Designing a minibinder against an Asinivirinae phage protein

A phenylalanine projects from a helix of the target, a phage protein from Asinivirinae, and several side chains of an 88-residue minibinder gather around its ring. The binder meets the site with its second and third helices and the loop between them.

Target sequence: MEDWKVRLVEEYKQLLERMEKLSIALSKEEFYEKVGRVQHFYMVSQYTGMRIYKEALEDRLKDLGIKVE

Starting binder: SIYQQMFDEAEAKIRALAKKIKNETDPDERFEILQETIKAVLESIKGLTQAGINDPGMTFKLAQEVLELNLQLADLLQKVIRAYVAKQ

Folding the sequences together gives this model.
Amino acid sequence: MEDWKVRLVEEYKQLLERMEKLSIALSKEEFYEKVGRVQHFYMVSQYTGMRIYKEALEDRLKDLGIKVE
Amino acid sequence: SIYQQMFDEAEAKIRALAKKIKNETDPDERFEILQETIKAVLESIKGLTQAGINDPGMTFKLAQEVLELNLQLADLLQKVIRAYVAKQ
């Protein structure tokens, strides 16, 4: 597989990992209380942006015919 | 809640843009509709975020609602992008 396609797959996997960690943190009330309302909402915004980014990468992979396990 | 009302207003606007892009055949106009949609979604996410930041009565439970509303806005954007890319 071409090098840039390998990097695309790696980028997608790294994004999924970061999204999972952020999602877990955002799901915990003790985390909300620890970081406060302002930081929590900026992280909500951050996670929403990551969702858009993830979906774009998935569409690119689909267009290229690349399946990611 | 005020967050649900903000979302409902944004959703109506974005769904109208989705319908508009499906019916438009001029490539330049279709691209303009896509750009308008991206702007509307980002402004709505920012609006919900700022409202949450500015709400001194905010609770974790309500913050979870706002997260879900933001994710629905992201999903609506995907819907318009798919309509833009589709043959029409």
């Amino acid at each position: 597989m071409e090098d840039w396609k390998v990097r695309l797959v790696e980028e997608y996997k790294q994004l999924l990992e970061r999204m999972e960690k952020l999602s877990i943190a955002l799901s915990k009330e003790e985390f909300y209380e620890k970081v406060g309302r302002v930081q929590h909402f900026y992280m909500v915004s951050q996670y929403t942006g990551m969702r858009i980014y993830k979906e774009a990468l998935e569409d690119r992979l689909k267009d290229l015919g690349i399946k990611v396990e | 809640s005020i967050y649900q009302q903000m979302f409902d207003e944004a959703e109506a606007k974005i769904r109208a843009l989705a319908k508009k892009i499906k019916n438009e055949t001029d490539p330049d106009e279709r691209f303009e509709i896509l750009q308008e949609t991206i702007k509307a979604v980002l402004e709505s996410i920012k609006g919900l975020t700022q409202a949450g930041i500015n709400d001194p009565g905010m609770t974790f439970k309500l913050a979870q609602e706002v997260l879900e509303l933001n994710l629905q806005l992201a999903d609506l954007l995907q819907k318009v992008i798919r309509a833009y890319v589709a043959k029409q």

The structures and binding effects described here may be plausible, but all are computed rather than measured. Every mutation is in the binder, and each variant is compared with the reference, the best design so far.

With Ala63 to Leu, predicted binding is much weaker. This third-helix alanine rests against target Phe41, whereas leucine also reaches Tyr32, His40 and Val44. Binder Asp55 loses its backbone hydrogen bond to target Arg37, suggesting that the added bulk shifts the fit despite making new contacts.

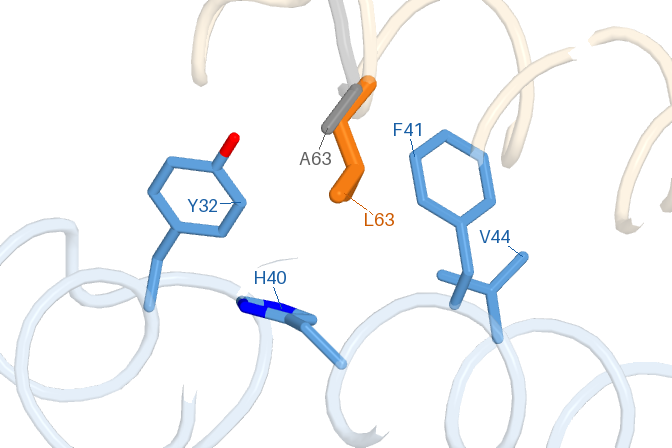
Ala63 to Leu, with the old side chain gray, the new one orange, and target Tyr32, His40, Phe41 and Val44 blue. Dashes in these pictures mark polar contacts in a single prediction; only those that persist from model to model count as bonds in the text.

Combining Pro56 to Ile, Val66 to Leu and Leu71 to Gln is expected to reduce affinity sharply. Loop position 56 still only grazes target Arg37, and position 66 stays on Phe41. Binder Gln71 keeps the contacts with target Tyr47 and Arg51 and adds a hydrogen bond to Thr48. Burying its polar amide may be costly, but the mutations cannot be judged separately.

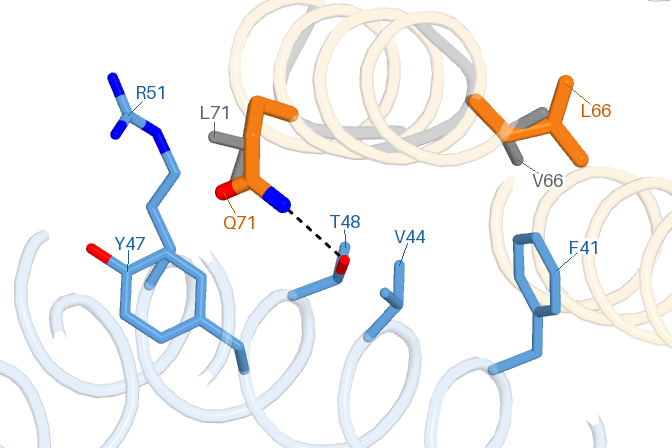
Leu71 to Gln and Val66 to Leu, with target Phe41, Val44, Tyr47, Thr48 and Arg51.

The pair Asn70 to Thr and Gln78 to His is predicted to be very damaging. In the reference, binder Asn70 lies against target Thr48, while binder Gln78 touches target Glu55 and hydrogen-bonds to Asp59. The variant cannot be placed reliably on the target, so its contacts offer no explanation.

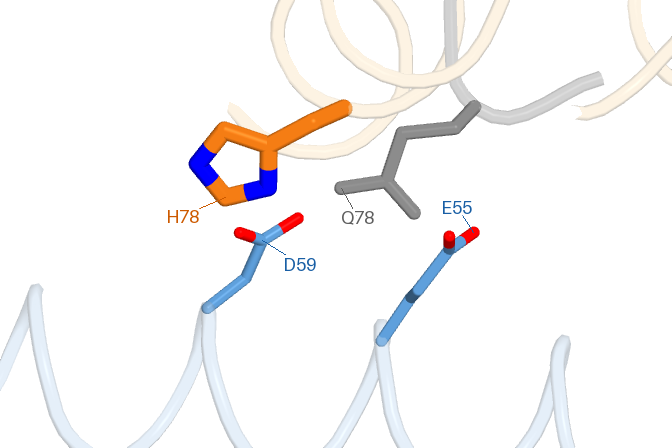
Gln78 to His, overlaid on the reference pose beside target Glu55 and Asp59.

Thr59 to His weakens predicted binding. Either loop residue only brushes target Tyr32. Elsewhere, the backbone of binder Met58 gains a hydrogen bond to that tyrosine and binder Thr49 loses contact with target Tyr42, so the effect may be indirect.

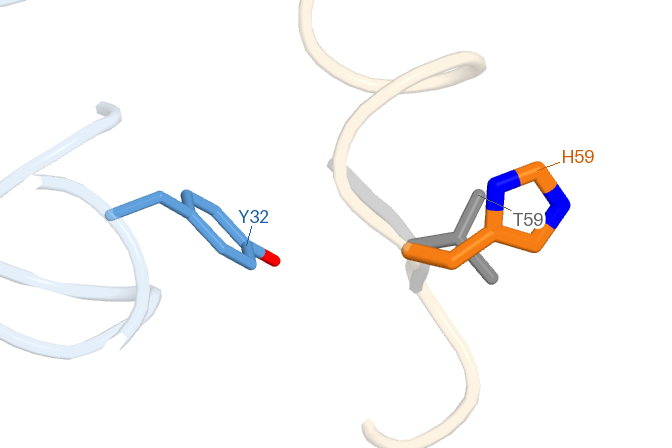
Thr59 to His beside target Tyr32.

Val66 to Ile is predicted to be tolerated, with no clear gain, and is not kept. Both side chains branch at the beta carbon and lie against target Phe41, where there appears to be room for the extra carbon.

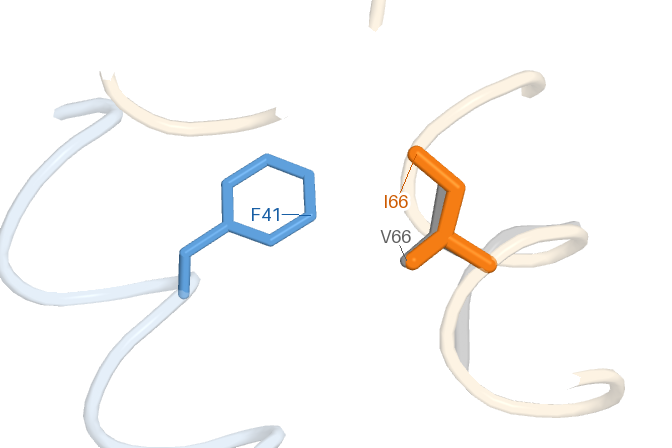
Val66 to Ile beside target Phe41.

When Leu71 to Trp accompanies Gln78 to Glu, the modelled interface deteriorates greatly. Tryptophan retains leucine's target partners, Tyr47 and Arg51. Glutamate gives up the hydrogen bond to target Asp59 and places a negative charge near both that residue and Glu55. Repulsion is a likely cause, although the bulky tryptophan may contribute.

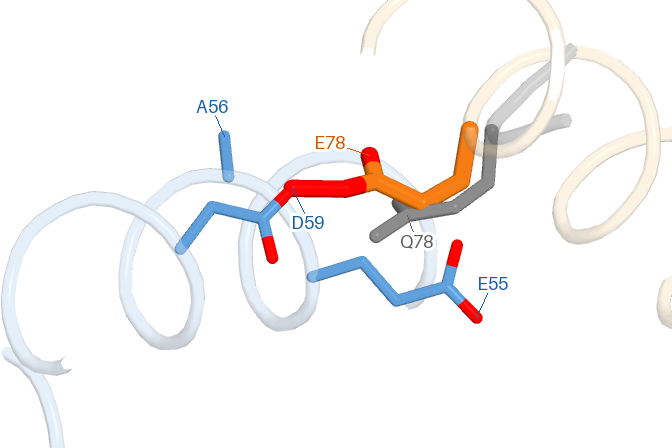
Gln78 to Glu with target Glu55, Ala56 and Asp59.

Asp75 to Asn leaves predicted binding about the same, and the reference stands. On the third helix, a salt bridge to target Arg51 becomes a hydrogen bond, while the like-charge pairing with target Glu55 disappears. The lost attraction and the relieved repulsion may roughly cancel.

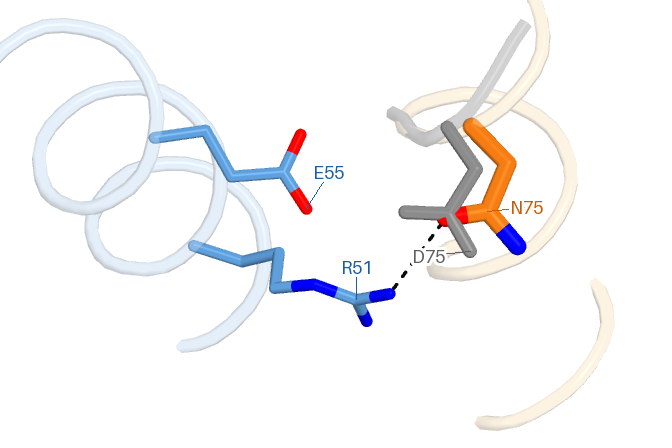
Asp75 to Asn with target Arg51 and Glu55.

Leu77 to Phe is expected to reduce affinity. Both residues contact target Ile52 from the third helix. The flat ring may fit that branched side chain less well, though the contacts alone do not show why.

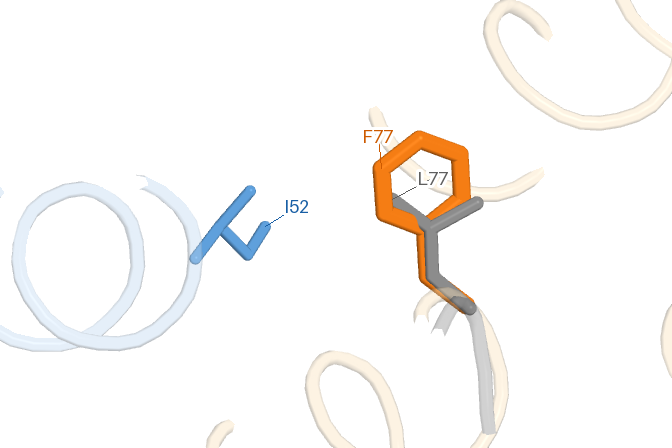
Leu77 to Phe beside target Ile52.

With Phe60 to Leu, the modelled interface deteriorates. At the start of the third helix, the ring spans target Ser27, Lys28, Glu29 and Tyr32. Leucine reaches only Glu29 and Tyr32, and binder Gly52 loses its backbone hydrogen bond to target Arg37. This patch seems to suit a broad aromatic face.

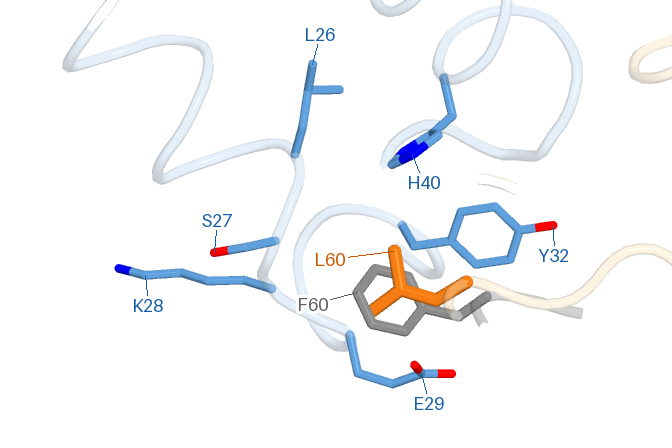
Phe60 to Leu with target Leu26, Ser27, Lys28, Glu29, Tyr32 and His40.

Leu77 to Ala is predicted to be damaging. Alanine makes no lasting contact with target Ile52, probably because it is too short. Taken with the phenylalanine result, this suggests a preference for a medium-sized aliphatic residue.

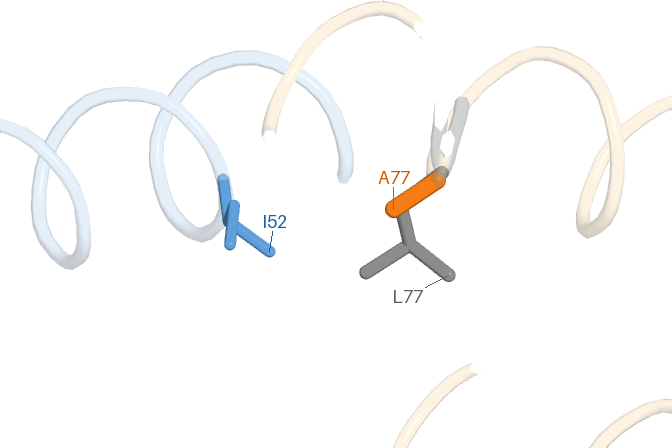
Leu77 to Ala beside target Ile52.

For Met58 to Leu, predicted binding is far weaker. The loop methionine lies against target Arg37 and Phe41. Leucine keeps the Phe41 contact and gains a backbone hydrogen bond to target Tyr32, but no longer touches Arg37. Its branched shape may sit poorly where a flexible chain fits.

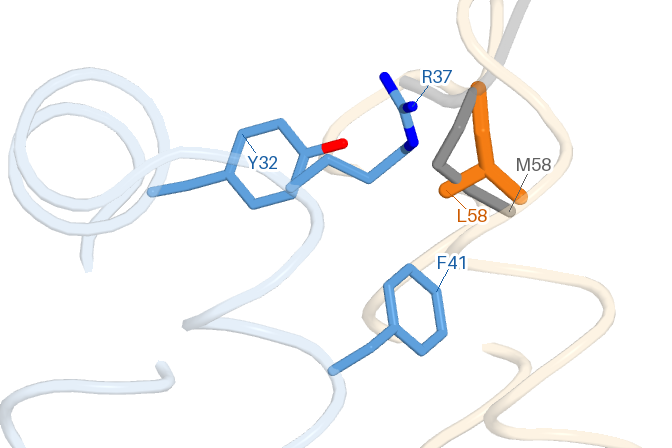
Met58 to Leu with target Tyr32, Arg37 and Phe41.

Together, Lys46 to Gln, Thr49 to Ile and Thr59 to Ser are expected to enhance affinity, and this variant becomes the reference. Before and after, position 46 has no stable target contact and position 59 only skims target Tyr32. On the second helix, position 49 keeps target Phe41 and Ser45 and exchanges Tyr42 for Val44. Binder Ala63 and the Met58 backbone now engage target Tyr32, while binder Asn70 leaves target Thr48. A more hydrophobic residue beside Phe41 is a reasonable explanation, but no variant isolates it.

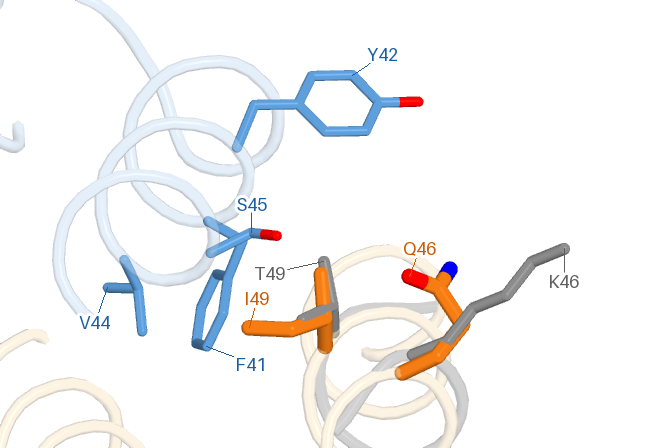
Thr49 to Ile and Lys46 to Gln, with target Phe41, Tyr42, Val44 and Ser45.

On this background, Ile45 to Tyr gives weaker predicted binding. Either second-helix residue touches target Thr48, so the contacts leave the result unexplained. The larger ring finds no additional partner.

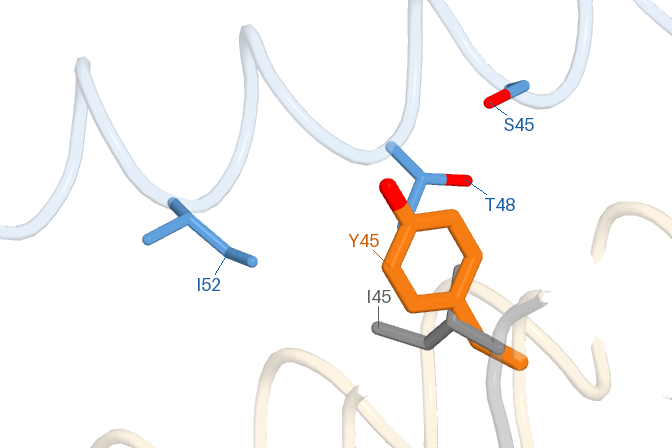
Ile45 to Tyr with target Ser45, Thr48 and Ile52.

With Met58 to Ala and Gln78 to His, the modelled interface improves, and both mutations are carried forward. Alanine preserves the contacts with target Arg37 and Phe41 and the backbone bond to Tyr32, so leucine's earlier difficulty was perhaps shape rather than length. Histidine keeps glutamine's interactions with target Glu55 and Asp59 and adds packing against the latter. Binder Leu67 and Asn70 pick up target Tyr47 and Thr48, respectively, although binder Arg82 loses a salt bridge to target Asp59. Neither mutation can take sole credit, and His78 has now appeared in variants with opposite outcomes.

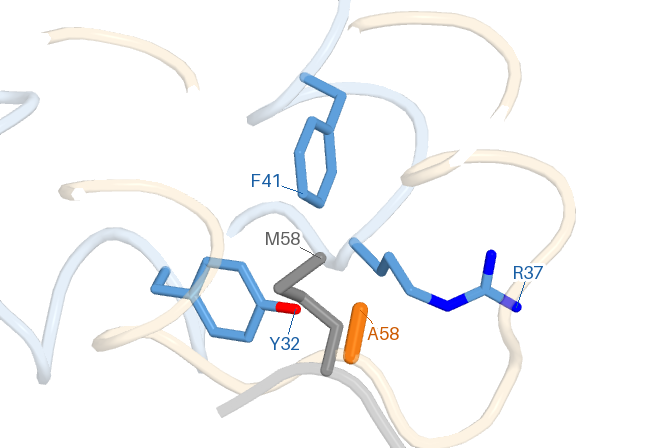
Met58 to Ala with target Tyr32, Arg37 and Phe41.

Leu62 to Asp is predicted to be advantageous and joins the reference. This third-helix position scarcely meets target Phe41 with either side chain, and binder Ala58 loses its contact with target Arg37, so the contacts do not account for the gain. Aspartate may stabilize the binder itself, since negative charge often suits a helix's first turn.

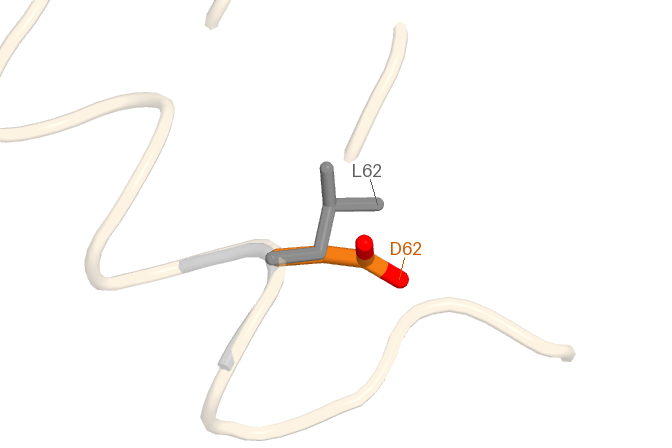
Leu62 to Asp, with no target residue near enough to be drawn.

The combination of Phe60 to Lys, Ala63 to Ser and Gln64 to Arg is expected to reduce affinity greatly and is not kept. Lysine stays on target Tyr32 and hydrogen-bonds to the Ser27 backbone, but forfeits the ring's packing across Ser27, Lys28 and Glu29. Serine keeps target Phe41 and bonds to His40 while losing Tyr32. Arginine makes no persistent contact where glutamine grazed target Ser27. The new hydrogen bonds apparently do not repay the lost packing, though individual effects are unresolved.

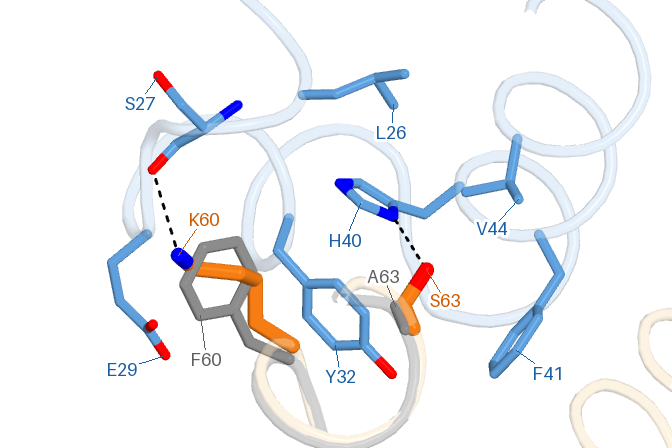
Phe60 to Lys and Ala63 to Ser, with target Leu26, Ser27, Glu29, Tyr32, His40, Phe41 and Val44.

The best design overall carries Lys46 to Gln, Thr49 to Ile, Met58 to Ala, Thr59 to Ser, Leu62 to Asp and Gln78 to His. Its predicted binding is much stronger than that of the starting binder, and its interface is modelled with confidence.

Final binder: SIYQQMFDEAEAKIRALAKKIKNETDPDERFEILQETIKAVLESIQGLIQAGINDPGASFKDAQEVLELNLQLADLLHKVIRAYVAKQ

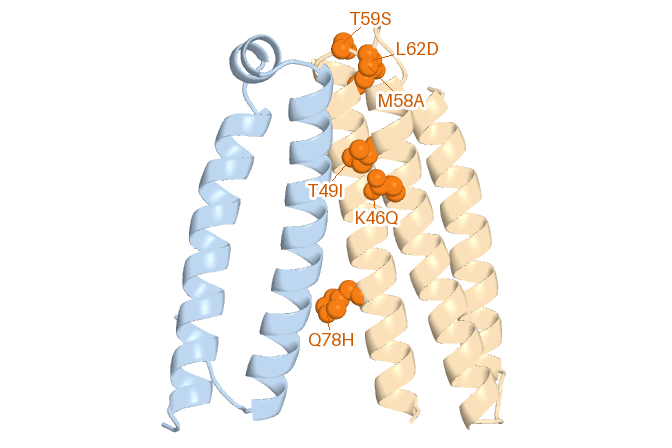
The final complex, with the target pale blue, the binder pale orange and the side chains that differ from the start as orange spheres.

The predictions favor a binder that surrounds target Phe41 with closely fitting nonpolar side chains: isoleucine at 49 and 53, alanine at 58 and 63, and valine or isoleucine at 66. Beside this cluster, an aromatic residue at binder position 60 covers the patch around target Tyr32, and the backbone of binder residues 52, 53 and 55 holds target Arg37. Farther along, binder Ile45, Leu67, Leu71 and Ala74 supply aliphatic packing, and leucine is preferred at 77, although it is not a steady contact in the final model. Near the target's charged residues, the predictions favor Asp or Asn at binder position 75, facing Arg51, and a hydrogen-bond donor such as His or Gln at 78, facing Asp59. Aspartate suits the peripheral position 62.

The choices to avoid, as modelled, are leucine at 58, 60 or 63, histidine at 59, aromatic rings at 45 or 77, alanine at 77 and, less certainly, an acid at 78 or polar replacements at 60 and 63.